The target is a surface antigen domain-containing protein from Burkholderiaceae.

Target sequence: MTRHPLLRTTLLCAALLAPAAPAFAYLDTFIHGTVIGNMSQKESASLAQSVGKVLNDGTDGTMAPWTSPAQGKRKPIEGQLTPLRSKTDKGQSCRQLKMQLRRADQEDNWTGWFCKQSDGRWRSRKVADD

Starting nanobody, numbered sequentially along the chain: EVQLVESGGGQVETGGSLRLSCQASGSTDTPWFMAWFRQRPGKEREFVATINFDTGKTTYGSSVKGRFTISRDNAKSTVYLQMNSLKPEDTAVYYCYALGEWGSSWGQGTQVTVSS

The predicted pose of the binder on its target:
Amino acid sequence: MTRHPLLRTTLLCAALLAPAAPAFAYLDTFIHGTVIGNMSQKESASLAQSVGKVLNDGTDGTMAPWTSPAQGKRKPIEGQLTPLRSKTDKGQSCRQLKMQLRRADQEDNWTGWFCKQSDGRWRSRKVADD
Amino acid sequence: EVQLVESGGGQVETGGSLRLSCQASGSTDTPWFMAWFRQRPGKEREFVATINFDTGKTTYGSSVKGRFTISRDNAKSTVYLQMNSLKPEDTAVYYCYALGEWGSSWGQGTQVTVSS
Repeated sequence: MTRHPLLRTTLLCAALLAPAAPAFAYLDTFIHGTVIGNMSQKESASLAQSVGKVLNDGTDGTMAPWTSPAQGKRKPIEGQLTPLRSKTDKGQSCRQLKMQLRRADQEDNWTGWFCKQSDGRWRSRKVADD
Repeated sequence: EVQLVESGGGQVETGGSLRLSCQASGSTDTPWFMAWFRQRPGKEREFVATINFDTGKTTYGSSVKGRFTISRDNAKSTVYLQMNSLKPEDTAVYYCYALGEWGSSWGQGTQVTVSS
């Protein structure tokens, strides 16, 4: 006669926490960001120099920090510049760069490819994926 | 330093369309990004649209999404902003922006006025 083992099936909804990171590495978004739009010329020139240094000297997968130069009472921008991949494309050395910028509560994120030109300059362009 | 030359601003009735253009000149450097910002009367400058030259990916401000389209000329450092279904609240000075190895550049701005 009748059994009642109350199995409390604690369906913990194990939320399937897929790692969200790699599929979104290509999101270019200024959706919430006014960081780039509010940069001074001094700040943007400093960022461009740091991008060039990371593209020339950085190790894939290694984040290089950048902080904007002091400029009066302007709150600093903190940046994270990470080369993600390197390949040769159309005879050029190319690198994929992730750039994350934050000033106060505003954040910009960008990911894209740069290819080294014969004059040593880096140019943003499409690079075919393998 | 790269100079940005904007064109295509003007006055239009509500529901109308305008197309803005911005061309980078004065340097052989290709921008990494080009974007449109605007400043409405009495408001802070706000993001409108950008296009990534590497991926072709576009991003829009929430107030213009579905009505404005940013595009580029692949052979030139030029961007366009097609503005459709214009509203009086789109009245603003529209600025072109470029970021590249030189740093950043802003255009002088072009006025867009949307009348009732």

All structures and binding effects here are computed predictions that experiments would have to confirm.

## Variant 1

Q: What happens with aspartate in place of Thr28 and proline in place of Ser104?

A: Predicted affinity is lower, and the starting nanobody remains the working design. Thr28 in CDR1 has no stable contact, while Ser104 in CDR3 hydrogen-bonds to target Gln41 and Ser44. Proline lacks serine's hydroxyl and backbone NH, which may matter, but the variant cannot be placed reliably.

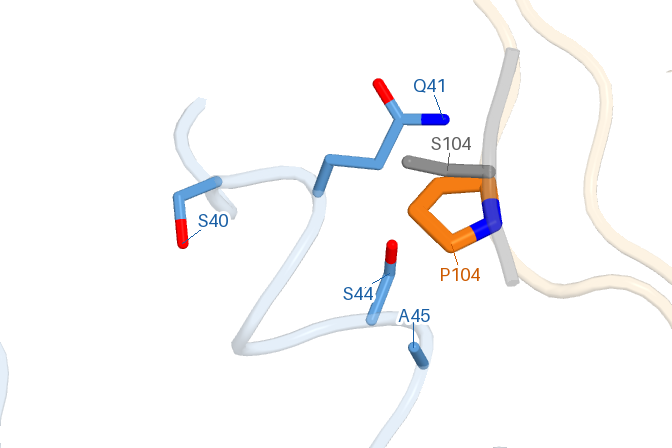
Proline in place of Ser104, overlaid on the earlier pose near target Gln41 and Ser44, with the old side chain gray, the new one orange and target residues blue. In every panel, a dashed line is a polar contact in that particular model; only those that persist from model to model count as bonds in the text.

## Variant 2

Q: How does isoleucine in place of Leu99 fare?

A: It is predicted to impair binding. Leu99 in CDR3 only grazes target Ser44, and the variant's pose is uncertain, so contacts do not explain the loss.

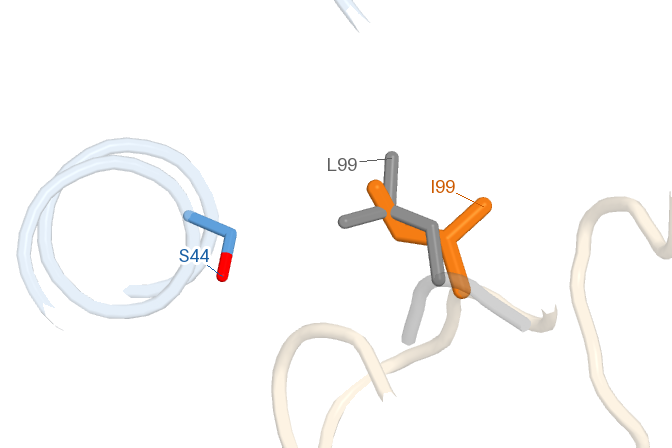
Isoleucine in place of Leu99, overlaid on the earlier pose beside target Ser44.

## Variant 3

Q: What about valine in place of both Trp32 and Asp54?

A: The pair is expected to reduce affinity. Trp32 in CDR1 rests against target Ala48, Val51, Phe114 and Ser124, and Asp54 in CDR2 against Gly112, Trp113 and Arg125. Valine may be too small to replace the indole, though no dependable pose emerges to show this.

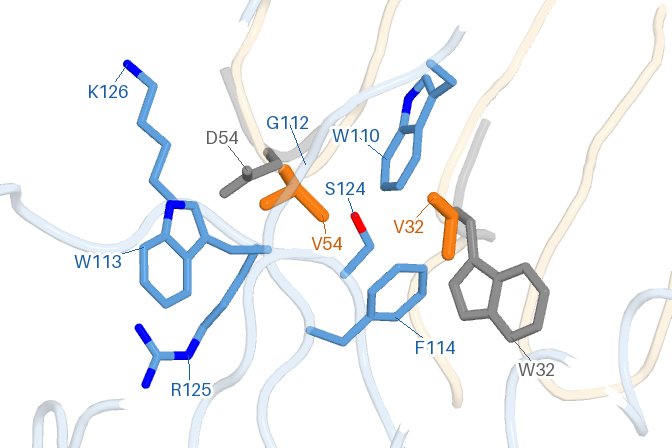
Valines in place of Trp32 and Asp54, overlaid on the earlier pose near target Trp113, Phe114 and Arg125.

## Variant 4

Q: What follows from proline in place of Phe33 and aspartate in place of Phe53?

A: These mutations are predicted to diminish binding. Phe33 in CDR1 brushes target Trp110, and Phe53 in CDR2 has no lasting contact. Losing the rings or constraining the backbone might disturb the loops, but the new pose is unresolved.

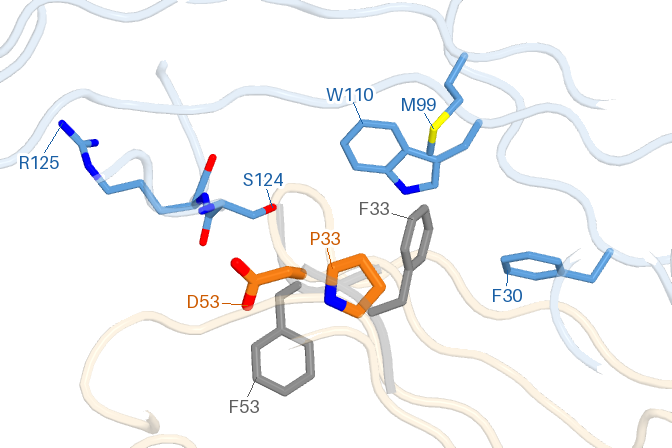
Proline in place of Phe33 and aspartate in place of Phe53, overlaid on the earlier pose near target Trp110 and Ser124.

## Variant 5

Q: What do valine in place of both Asp29 and Trp32, and histidine in place of Asp54, do together?

A: Predicted affinity is lower. The mutations remove CDR1's Asp29 salt bridge to target Arg121 and the large Trp32 ring, and alter the residue facing target Trp113. Without a reliable pose, no single cause stands out.

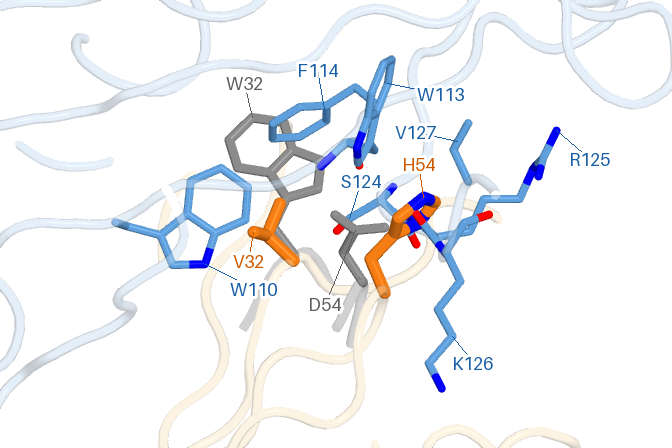
Valine in place of Trp32 and histidine in place of Asp54, overlaid on the earlier pose near target Trp113, Phe114 and Arg125.

## Variant 6

Q: How does glutamine in place of Ser104 fare?

A: It is predicted to boost binding greatly, and this becomes the working design. Serine hydrogen-bonds to target Gln41 and Ser44. Glutamine keeps a backbone bond to Ser44, packs against Ser44 and Met39, and hydrogen-bonds to the Met39 backbone. Its longer polar side chain seems to supply both reach and packing. Framework Phe47 also gains contact with target Ile31.

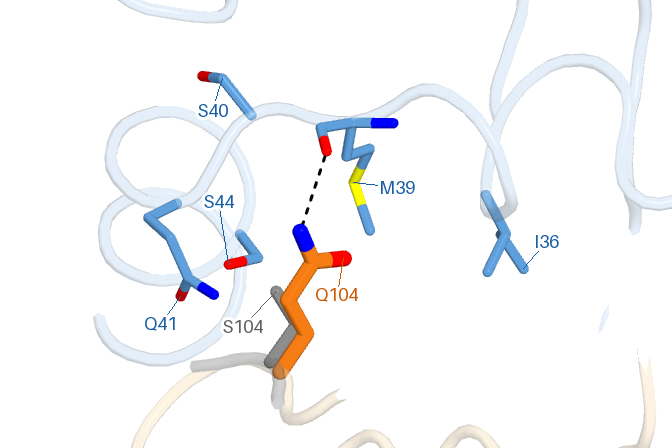
Glutamine in place of Ser104, with target Met39, Gln41 and Ser44.

## Variant 7

Q: What happens with threonine in place of Asp29 and tyrosine in place of Phe33?

A: Predicted affinity is much lower. Asp29 pairs with target Arg121, and Phe33 in the working design packs against target Ile31, Ile36 and Trp110. Neither replacement holds a contact, and the pose shifts. The lost charge or a hydroxyl in that hydrophobic patch could be responsible.

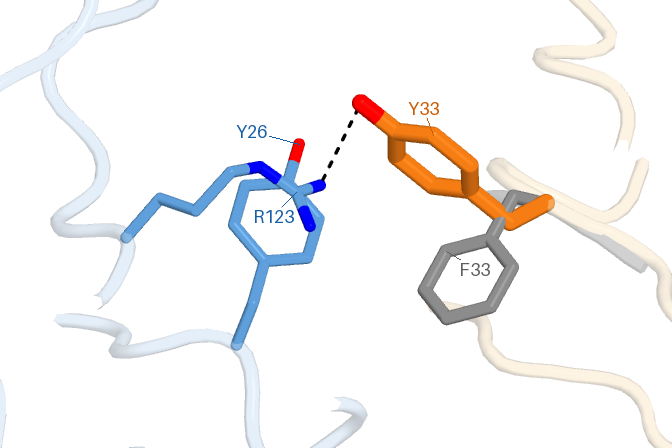
Tyrosine in place of Phe33, with the old binder overlaid on the new pose near target Tyr26 and Arg123.

## Variant 8

Q: What about serine in place of Thr28, tyrosine in place of Thr59 and leucine in place of Gly103?

A: The combination is expected to reduce affinity sharply. Thr28's backbone hydrogen-bonds to target Arg123, Thr59 in CDR2 skims target Thr29 and Ile31, and Gly103 in CDR3 lies near target Ser44, Ala45 and Ala48. The larger residues may crowd these surfaces, although the variant's placement is uncertain.

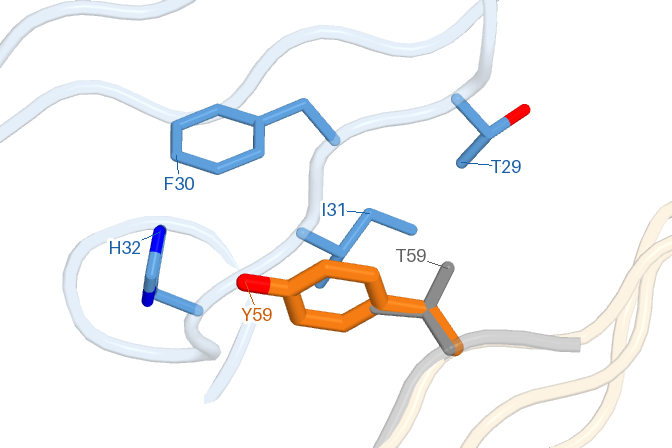
Tyrosine in place of Thr59, overlaid on the earlier pose near target Thr29 and Ile31.

## Variant 9

Q: What does methionine in place of Phe53 do?

A: It is predicted to impair binding severely. Phenylalanine only brushes target Lys126, and methionine makes no stable contact. Elsewhere, binder Phe33 and Phe47 lose target Ile31 and Phe37 loses target Gly33, while Tyr97 and Leu99 gain contacts with target Ile36. The effect is probably indirect.

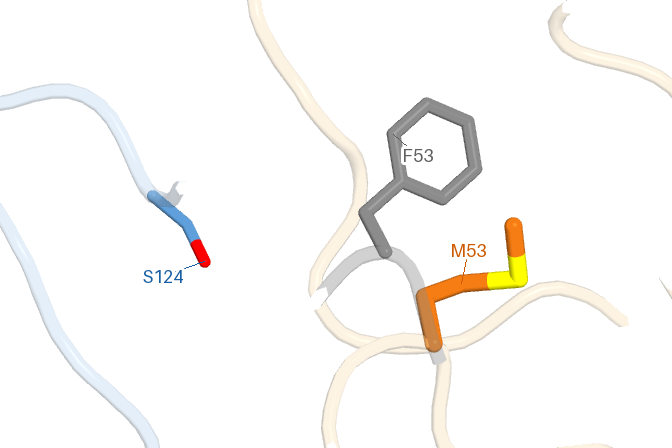
Methionine in place of Phe53, beside target Ser124.

## Variant 10

Q: What follows from aspartate in place of Gly56 and phenylalanine in place of Leu99?

A: Predicted affinity is higher, and both mutations join the working design. Leucine just reaches target Met39 and Ser44, whereas phenylalanine packs against these plus Leu47 and Ala48, plausibly filling a largely hydrophobic surface. Binder Thr28 and Trp32 also gain hydrogen bonds. Position 56 in CDR2 has no steady contact before or after, but its contribution is not tested separately.

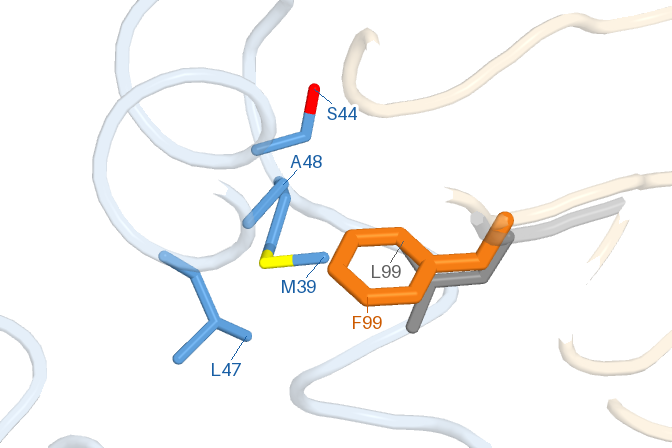
Phenylalanine in place of Leu99, with target Met39, Ser44, Leu47 and Ala48.

## Variant 11

Q: How does serine in place of Gly103 fare?

A: It is predicted to diminish binding greatly. Glycine lies lightly against the target helix at Ser44, Ala45 and Ala48. With serine, that contact disappears and the nanobody adopts a different pose. The loop may need glycine's flexibility or small size.

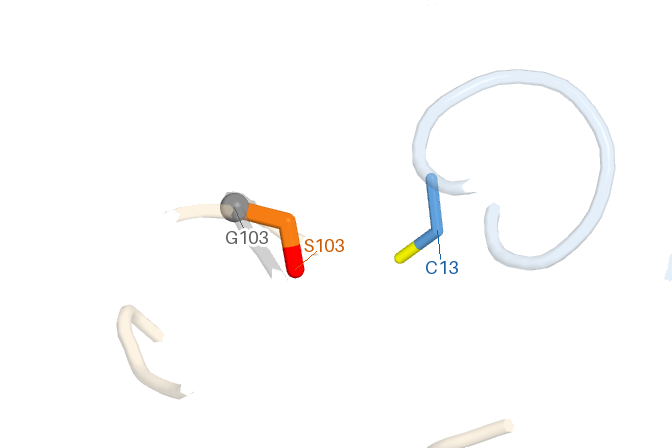
Serine in place of Gly103, with the old binder overlaid on the new pose near target Cys13.

## Variant 12

Q: What about leucine in place of Phe53?

A: This is expected to reduce affinity. Phenylalanine's faint contacts with target Ser124, Arg125 and Lys126 vanish. Binder Thr55 gains packing on target Lys126, but Thr28, Phe33 and Asp54 lose contacts with target Arg121, Trp110 and Gly112 respectively, again suggesting an indirect effect.

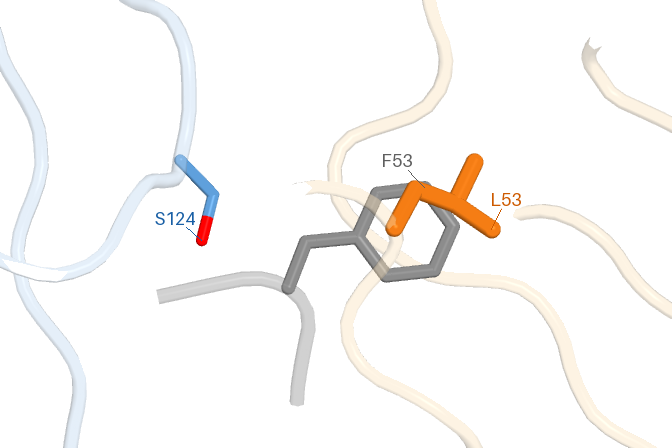
Leucine in place of Phe53, beside target Ser124.

## Variant 13

Q: What happens with isoleucine in place of Phe33, leucine in place of Phe53 and serine in place of Thr55?

A: Together they are predicted to improve binding, and all three enter the working design. Isoleucine keeps phenylalanine's packing on target Trp110 but loses Ile36. Leu53 retains light contact with target Ser124 through Lys126, and Ser55 in CDR2 newly grazes Lys126. Binder Trp32 and Asp54 each lose a hydrogen bond, so contacts do not explain the gain. Since leucine alone lowers predicted affinity, its neighbors appear to matter.

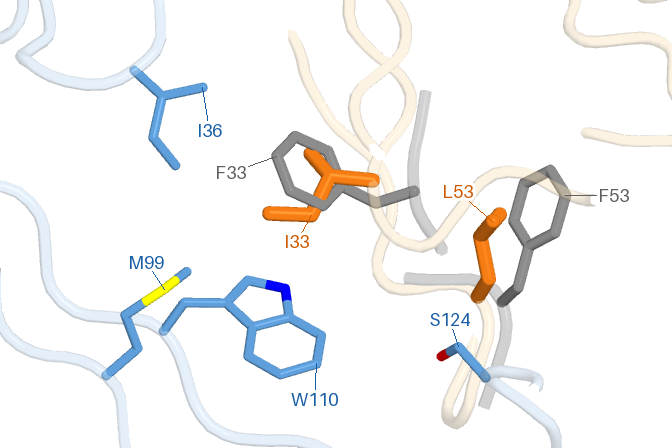
Isoleucine in place of Phe33 and leucine in place of Phe53, with target Ile36, Trp110 and Ser124.

## Variant 14

Q: What does phenylalanine in place of Leu53 now do?

A: Predicted affinity is essentially unchanged, and leucine stays. The ring packs more firmly on target Ser124, while binder Asn52 loses its hydrogen bond to the target Thr111 backbone. These changes may cancel. The preceding gain therefore probably comes from Ile33, Ser55 or both.

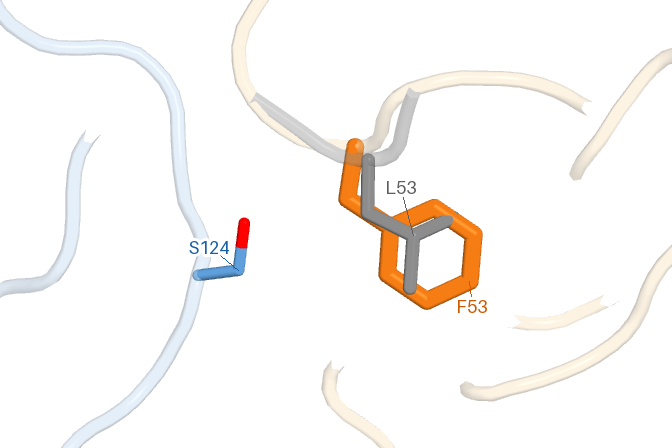
Phenylalanine in place of Leu53, beside target Ser124.

## Variant 15

Q: How do histidine in place of Asp54 and aspartate in place of Gln104 fare?

A: They are predicted to impair binding. Histidine preserves the packing on target Gly112, Trp113 and Arg125 but loses the hydrogen bond to Trp113's backbone. Asp104 bonds to target Ser44 yet gives up both glutamine contacts with Met39, perhaps because it is shorter and cannot donate a side-chain hydrogen bond. Either loss could matter.

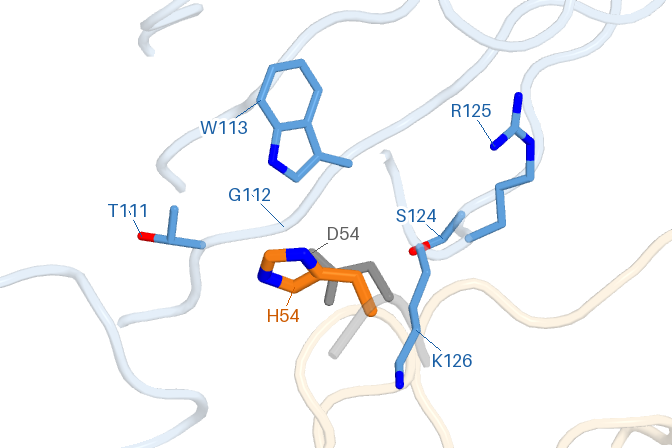
Histidine in place of Asp54, with target Gly112, Trp113 and Arg125.

## Variant 16

Q: What about phenylalanine in place of Leu53 with glutamine in place of Phe99?

A: Predicted affinity is lower. Both residues at 53 only skim target Ser124 through Lys126, and that swap alone is neutral, which points to position 99. Polar glutamine makes just glancing contacts where the ring packs against target Met39, Ser44, Leu47 and Ala48. Binder Trp32 and Asn52 also lose hydrogen bonds, though Thr30 gains one.

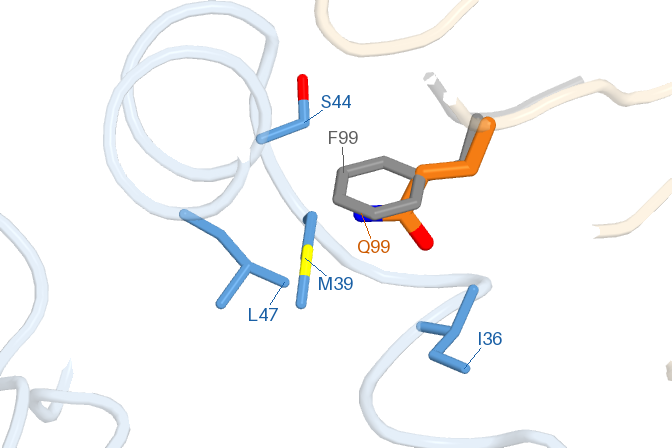
Glutamine in place of Phe99, with the old binder overlaid on the new pose near target Met39, Ser44 and Leu47.

## Variant 17

Q: What follows from arginine in place of Asp29 and tyrosine in place of Trp32?

A: Binding is predicted to stay about level, and neither mutation is kept. Arginine trades the salt bridge to target Arg121 for packing against it, despite their like charges. Tyrosine retains target Val51 and Phe114 but loses Ala48 and the hydrogen bond to Trp122's backbone. New packing between binder Phe47 and target Phe30 may help compensate.

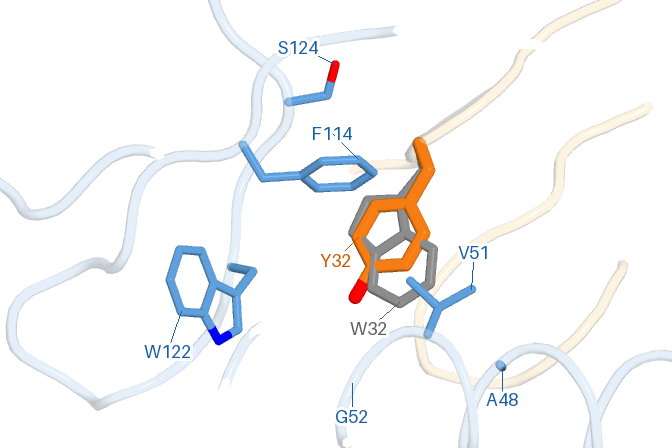
Tyrosine in place of Trp32, with target Ala48, Val51, Phe114 and Trp122.

## Variant 18

Q: What happens with valine in place of Phe99 and methionine in place of Trp102?

A: The pair is expected to reduce affinity. Valine loses the ring's packing on target Met39, Ser44, Leu47 and Ala48 and merely brushes Ile36. Position 102 in CDR3 touches the target only lightly with either residue, so the smaller side chain at 99 is the likelier cause.

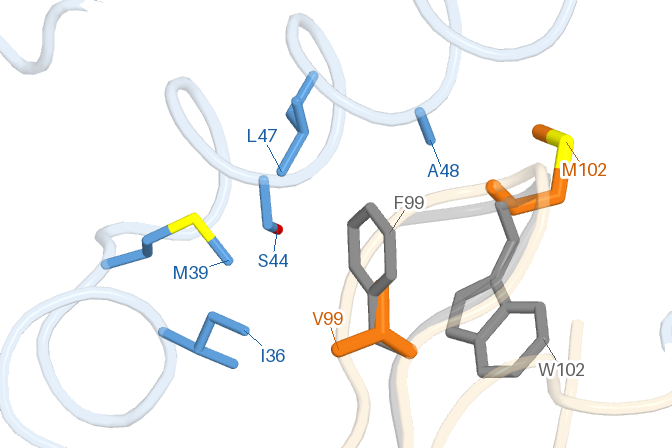
Valine in place of Phe99 and methionine in place of Trp102, with target Ile36, Met39, Leu47 and Ala48.

## What the predictions favor

Variant 13 is the best design overall, with much higher predicted affinity than the start and a confidently modelled interface. It carries Ile33, Leu53, Ser55, Asp56, Phe99 and Gln104.

Final sequence: EVQLVESGGGQVETGGSLRLSCQASGSTDTPWIMAWFRQRPGKEREFVATINLDSDKTTYGSSVKGRFTISRDNAKSTVYLQMNSLKPEDTAVYYCYAFGEWGQSWGQGTQVTVSS

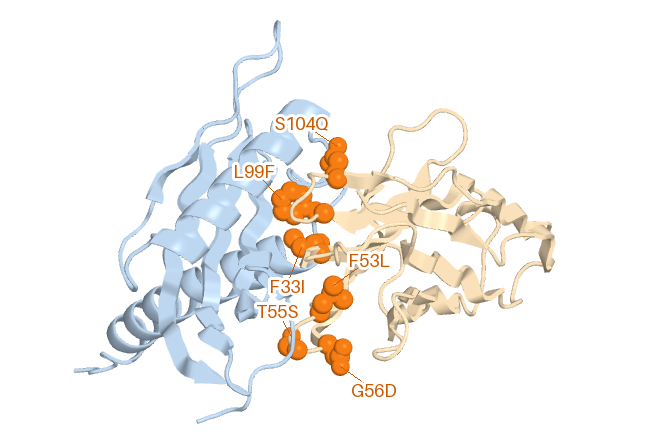
The final complex, with the target pale blue, the binder pale orange and side chains that differ from the start as orange spheres.

In CDR3, the predictions favor glutamine at 104 to reach the target Met39 backbone, and a large hydrophobic ring at 99 against target Met39, Leu47 and Ala48. In CDR1, they favor an aromatic at 32 against target Val51 and Phe114, and a hydrophobic residue at 33 against target Trp110. Binder Phe37, Tyr97 and Trp106 cover the target loop at Ile36 and Gly37.

Binder Asp54 hydrogen-bonds to the target Trp113 backbone. In the final model, binder Asp29 and Glu101 pair with target Arg121, and Asp56 with target Lys126. Acidic residues suit this basic edge, although the Asp29 salt bridge appears replaceable.

The predictions argue against replacing Gly103, putting a small or polar residue at 99, or using methionine at 53, where leucine's effect depends on its neighbors. Valine at 32, proline or tyrosine at 33, and proline or aspartate at 104 also look unfavorable, though each appears only alongside other mutations.